The target is a PEP-CTERM protein-sorting domain-containing protein from Planctomycetota: MRAKQILQLSLITIFVFGSASAANTIVQTIYFGQDGIFNQFDCSTGTLNFIRIDITLNIYGGQFNYDNDSTSEASGNLQFGETAGVRDTSDVCLLESLNDYIFDDGNIYAYTSCNFVLSPDNGDGGTNYDSTPPDGAVLFGSDKSVTESGYIPDVFWTQGDKGFLGTGTYTILYSLMPWTDFTGQNVNQIQFSCTPPVSADGSITVIYDYDAIPEPAALSLLTAGIFVCCNKKKS

The starting design is an 84-residue minibinder: LPQPDMNDPDQMEEFLEEQIRILYKQVARSGVDDEELRQLLEELEDNFEKFQQAKEAGDERLIIQYQMRTANSILKVLRYIRRQ

Computed backbone of the complex, before any changes:
Amino acid sequence: MRAKQILQLSLITIFVFGSASAANTIVQTIYFGQDGIFNQFDCSTGTLNFIRIDITLNIYGGQFNYDNDSTSEASGNLQFGETAGVRDTSDVCLLESLNDYIFDDGNIYAYTSCNFVLSPDNGDGGTNYDSTPPDGAVLFGSDKSVTESGYIPDVFWTQGDKGFLGTGTYTILYSLMPWTDFTGQNVNQIQFSCTPPVSADGSITVIYDYDAIPEPAALSLLTAGIFVCCNKKKS
Amino acid sequence: LPQPDMNDPDQMEEFLEEQIRILYKQVARSGVDDEELRQLLEELEDNFEKFQQAKEAGDERLIIQYQMRTANSILKVLRYIRRQ
């Protein structure tokens, strides 16, 4: 009975130990304002499982002033904020691998929104621009943080200065672009200004997930040594 | 210039010119060539021209308005070609 239990425990231990997965990641983050230079994945490190990109966009504040210059009531929805896009040095959009319908243009969006109703411009002769009600309004921006993730298609898992594999670096280009959108009725003659514009920051994180190259026979010899010791008869 | 100062019209013009140049590369790569795309590109070019006119006139309100309308037009074109 005791010998059977020792053998069963040894087999379970070997099976559990031998089946353990070595989950390894390399994580690299740059913040907007820095050059987007990243280390390539060195295949001598292990076998690459995937490459993920996380894009974070943060927006802060801003004041959007708007006024209806038309003779008709304007109404609808306003979005005010920023967008960020990423691409390679050939200007191919890298977020194309994100099959998220919210980002079908390859950009991540952060914005404040509101519904509005603006009376017609009264035409009183003294108004060049006036964001006071009822024919004008102000939207104060809210602080927002948005993160989106995608996986790099295998076509980019190549060597060289435009590939993700090697012992050098590659560059991810990024652009932050102002975002505003009026939708609704009679919105084409709404005039607007920002005092101040939205402030933005954020980051790009590249993650390599890989299986490590197994240690040489030293670990196998150590395991075999333990079994020899466990099975050795002593008098 | 990945993050222009929105209050600096010269920085914004340089930025928008670069984004438009990048967009035309993406349009060419897409192979899309239809009437809807042509109309979206005309809208983009019109908005950018109005931005430049506002900049020459020193009209701060119109500068902000048309730089943002130009940015929106760039995104509309990009969305259109990606959905094809």

The site centers on target strand residues Y174–T180 and Q191–C194, with acidic D91, E96, D104 and D105 nearby. The binder meets it with its N-terminal loop and helices 1 and 3. All structures and binding effects here are computed, not measured, and may be mistaken.

The first mutant is M6->F + N72->L. Loop residue M6 rests on target P178 and P197, while N72 in helix 3 grazes target W179–D181. The binder is predicted to hold the target far less firmly. No reliable pose emerges, and either the rigid ring or the lost amide could be responsible.

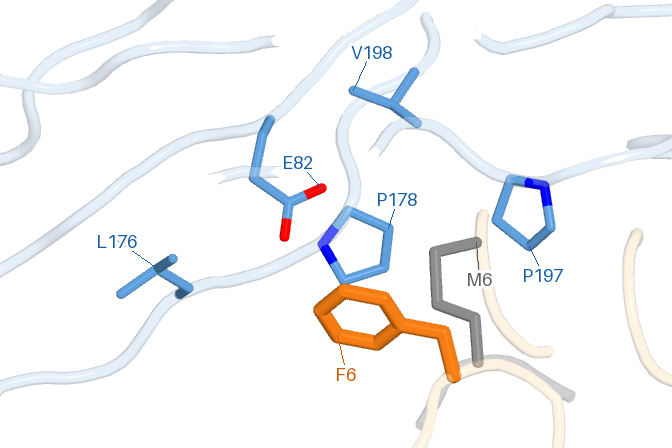
M6->F is overlaid on the starting pose near target P178 and P197, with the old side chain gray, the new one orange and target residues blue. Only one of the repeated predictions is pictured each time, with dashes for its possible hydrogen bonds; only those that persist from model to model count as bonds in the text.

In Q3->H + L78->F, Q3 lies against target L176 and hydrogen-bonds to the A200 backbone, while L78 in helix 3 touches target D105. The pair is a large predicted loss for binding. The model finds no settled placement, perhaps because a ring fits poorly at one site or both.

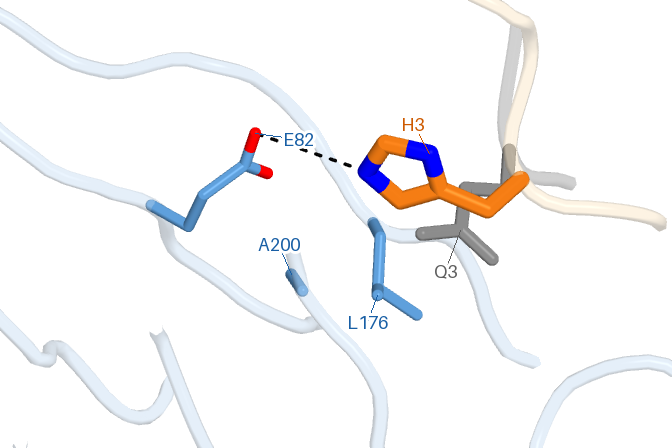
Q3->H is shown with target E82, L176 and A200.

Q26->N shortens a helix 1 residue that hydrogen-bonds to the backbone of target D91. If we introduce it, we see tighter predicted binding. N26 keeps that bond, and binder R61 gains one to target Q191. The shorter amide may make the same contact with less flexibility to surrender. This mutant becomes the current lead.

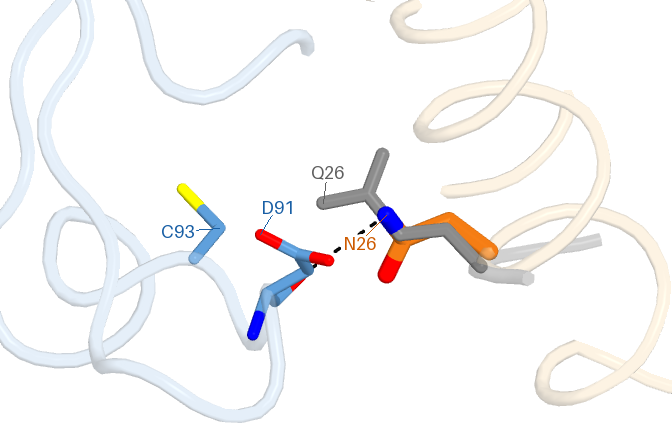
Q26->N is shown with target D91 and C93.

Q65->E + N72->L alters two helix 3 amides. Q65 hydrogen-bonds to target Q191 and the F192 backbone, and N72 now bonds to the target T180 backbone. The modelled complex seems far more loosely bound. Its pose is uncertain, possibly because neither new side chain can donate a hydrogen bond.

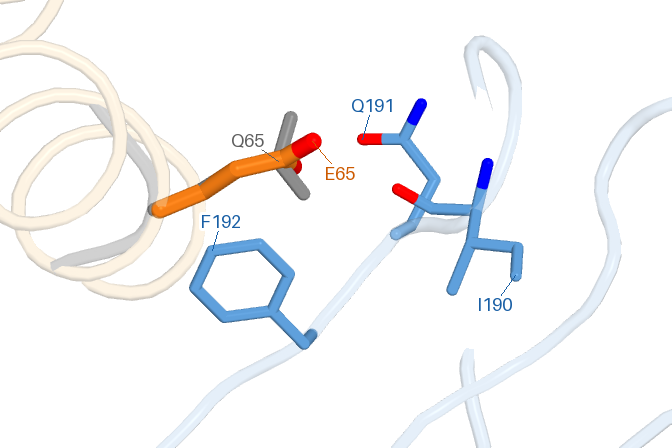
Q65->E is overlaid on the lead's pose beside target I190, Q191 and F192.

N72->R replaces that same partner of target T180, this time alone. It sharply weakens predicted binding, leaving no dependable pose. Arginine can donate hydrogen bonds, so its length or charge is the likelier problem. Together with the leucine mutants, this suggests that position 72 suits a compact polar residue.

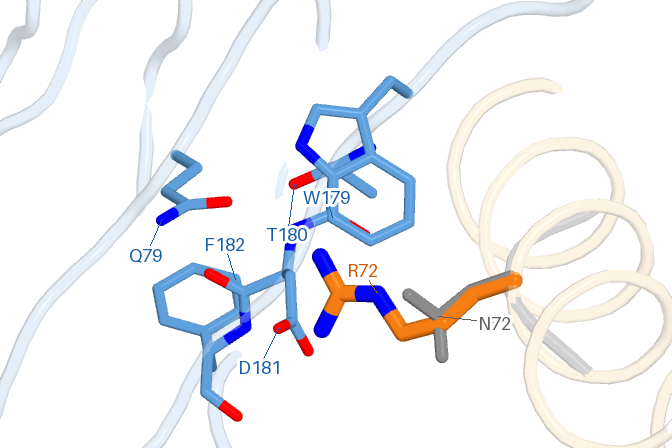
N72->R is overlaid on the lead's pose near target W179, T180 and D181.

A71->L enlarges a helix 3 residue that sits against target M177. Engineered into the current lead, it greatly loosens computed binding. L71 touches target M177 and P178, but binder P2 and Q3 lose their hydrogen bonds to the target L176 and A200 backbones. The added bulk probably disturbs how the N-terminal loop sits.

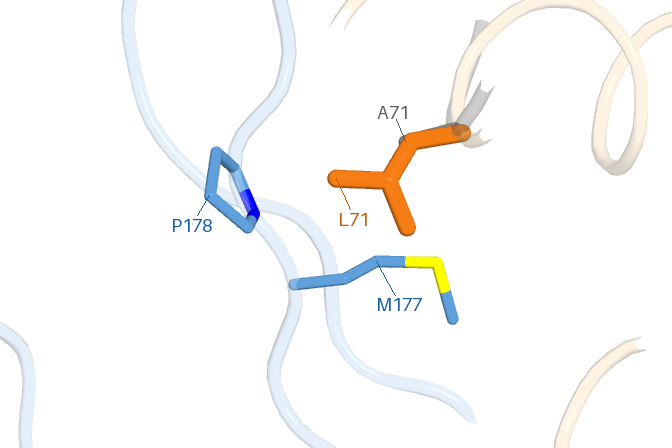
A71->L is shown with target M177 and P178.

N26->F + Q65->E changes the amides that bond to target D91 and to target Q191 and F192. The binder is expected to hold the target less firmly. F26 only brushes target V92, E65 keeps the F192 contacts but loses Q191, and the binder's N-terminal contacts rearrange. Either lost hydrogen bond could contribute.

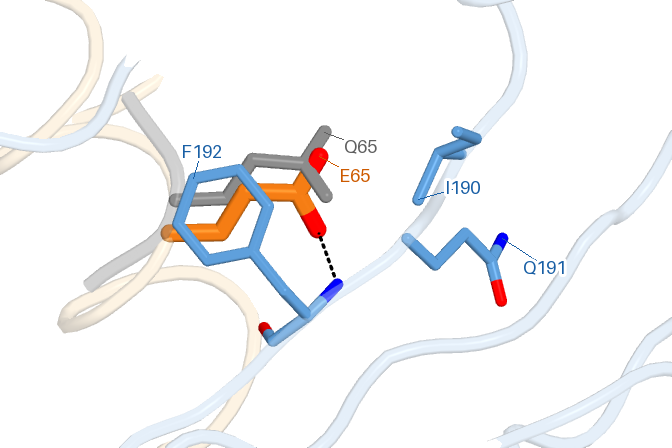
Q65->E is shown with target I190, Q191 and F192.

In I22->L + R82->E, I22 in helix 1 leans on target R87 and D91, and R82 in helix 3 forms a salt bridge with target E96 beside D104 and D105. This is a heavy loss for predicted binding. No clear pose remains. Repulsion from the acidic patch is plausible, though L22 may share the blame.

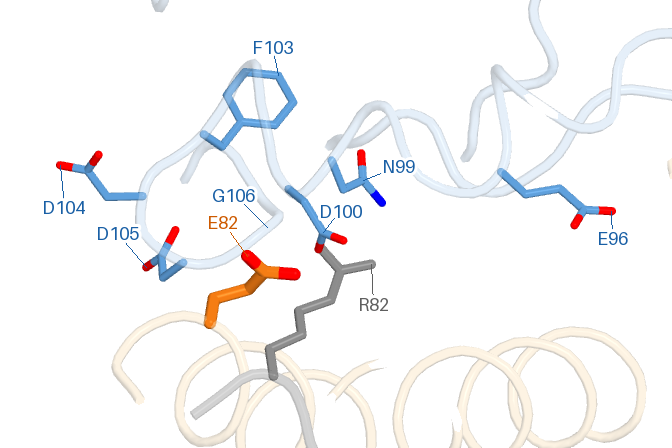
R82->E is shown with target E96, D104 and D105.

L62->Q changes a helix 3 residue that only skims target Q191. On introducing it, we see much looser computed binding. Q62 is equally peripheral, yet binder R61 loses its bond to target Q191 and binder R82 its salt bridge to target E96. Local contacts do not explain this, though leucine may support the binder's own fold.

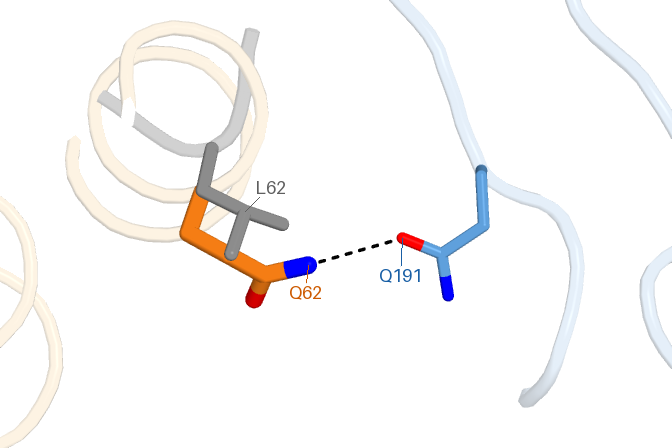
L62->Q is shown with target Q191.

Q3->Y + I22->D replaces the glutamine touching target L176 and A200 and the isoleucine touching target R87 and D91. The predicted complex seems far more loosely bound. It has no trustworthy pose. A ring may again misfit at position 3, or the new aspartate may repel target D91.

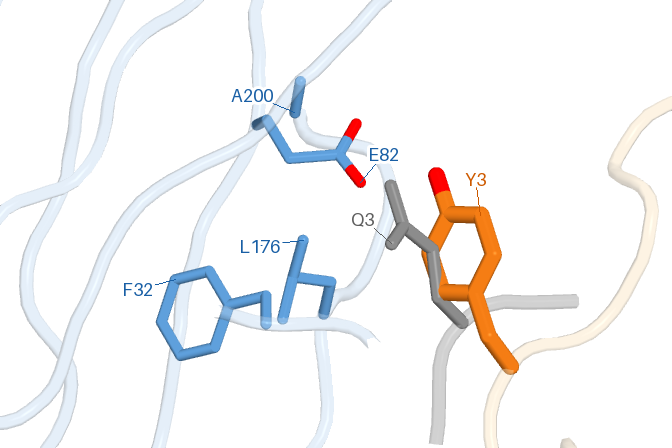
Q3->Y is overlaid on the lead's pose near target F32, E82, L176 and A200.

R69->K + R82->A removes two helix 3 arginines. R69 hydrogen-bonds to the target I190 backbone and lies on F192, while R82 pairs with target E96. The combination severely weakens modelled binding, and the placement becomes unreliable. Both substitutions tried at 82 remove its positive charge, which suggests that it matters, but neither is tested alone.

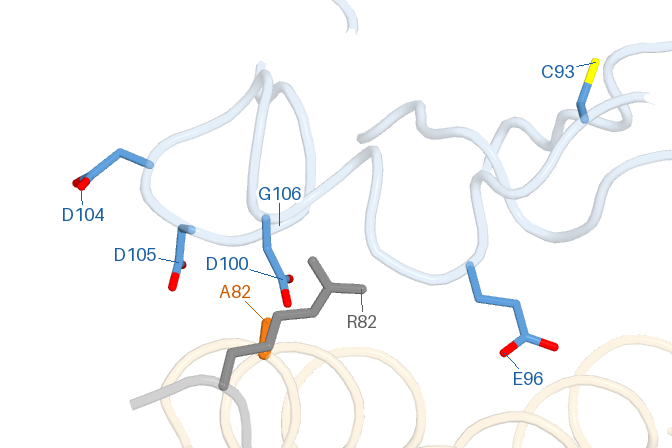
R82->A is shown with target E96, D104 and D105.

I64->N + A71->G changes the helix 3 residues resting on target C194 and M177, respectively. Built into the current lead, the pair tightens predicted binding. N64 contacts target S193 and hydrogen-bonds to the C194 backbone, while G71 scarcely reaches M177. Binder R61 gains a bond to the target F192 backbone, and binder M68 reaches target W179. The new amide, the extra room or both may seat the helix better. Both mutations join Q26->N in the lead.

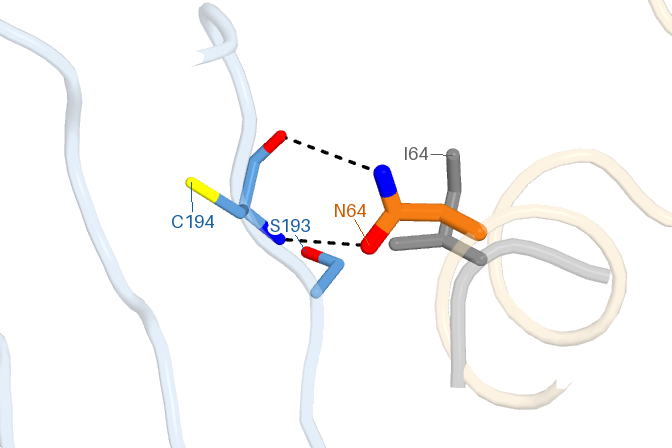
I64->N is shown with target S193 and C194.

K25->Y replaces a helix 1 lysine that forms a salt bridge with target D91. The binder is predicted to grip the target less firmly. Y25 finds no lasting partner and the pose shifts. Binder R29 gains a salt bridge to target E96, but binder I22 and N26 lose target D91, and binder Q19 loses target S175. The lysine probably helps position the whole helix.

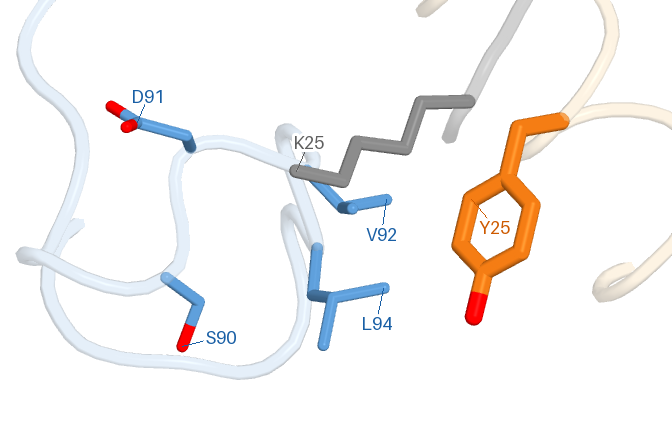
K25->Y is shown with target S90, D91 and V92.

N26->Q + N64->I reverts the asparagines bonded to the target D91 and C194 backbones, leaving G71 in place. This is a large loss for computed binding. Q26 keeps its bond, but I64 merely touches C194, and binder R61 and Q65 lose bonds to target F192 and Q191, respectively. At least one asparagine evidently matters, and G71 alone does not sustain the gains.

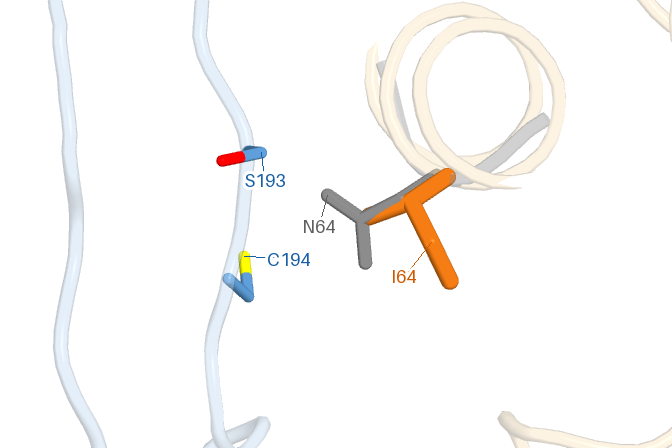
N64->I is shown with target S193 and C194.

In P2->N + L75->M, loop residue P2 has no persistent target contact in the current lead, while L75 in helix 3 lies against target T83, Y109 and W179. If we introduce both, we see tighter predicted binding. N2 hydrogen-bonds to target Y174 and pairs backbone to backbone with L176. M75 touches target D105, N107, M177 and W179, and binder N72 bonds to target T180 and D181. A better-anchored loop and a more adaptable side chain could each help. Both mutations are kept.

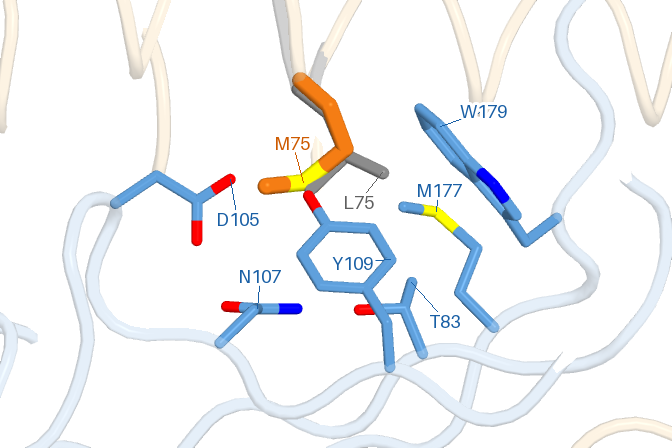
L75->M is shown with target T83, D105, N107, Y109, M177 and W179.

The best design carries P2->N + Q26->N + I64->N + A71->G + L75->M and is predicted to bind far better than the start, with a confidently modelled interface: LNQPDMNDPDQMEEFLEEQIRILYKNVARSGVDDEELRQLLEELEDNFEKFQQAKEAGDERLINQYQMRTGNSIMKVLRYIRRQ

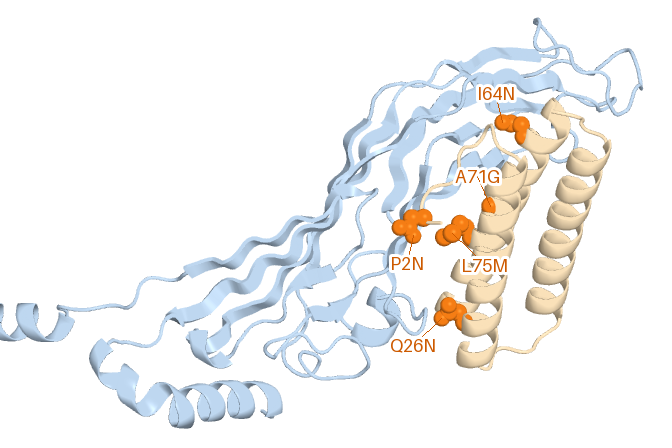
The final complex shows the target in pale blue, the binder in pale orange and the changed side chains as orange spheres.

The predictions favor a nonpolar center bordered by amides and positive charges. Binder M6, F15, M68, I74 and M75 cover the surface around target M177, P178 and W179, and position 71 does best kept small. Binder N26, N64, Q65 and N72 hydrogen-bond to the target backbone at D91, C194, F192 and T180, respectively, while N2 and Q3 secure the N-terminal loop. Binder R61 and R69 add bonds along target I190–F192. Positive side chains suit the acidic edges, with binder R21 and K25 facing target D91, and binder R79, R82 and R83 facing target D105, E96 and D104.

The clearest changes to avoid are leucine at 71, arginine at 72, tyrosine at 25 and glutamine in place of L62. Rings at 3, acids at 22 or 65, leucine at 72 and removal of R82 also look unfavorable, though that evidence comes only from paired mutations.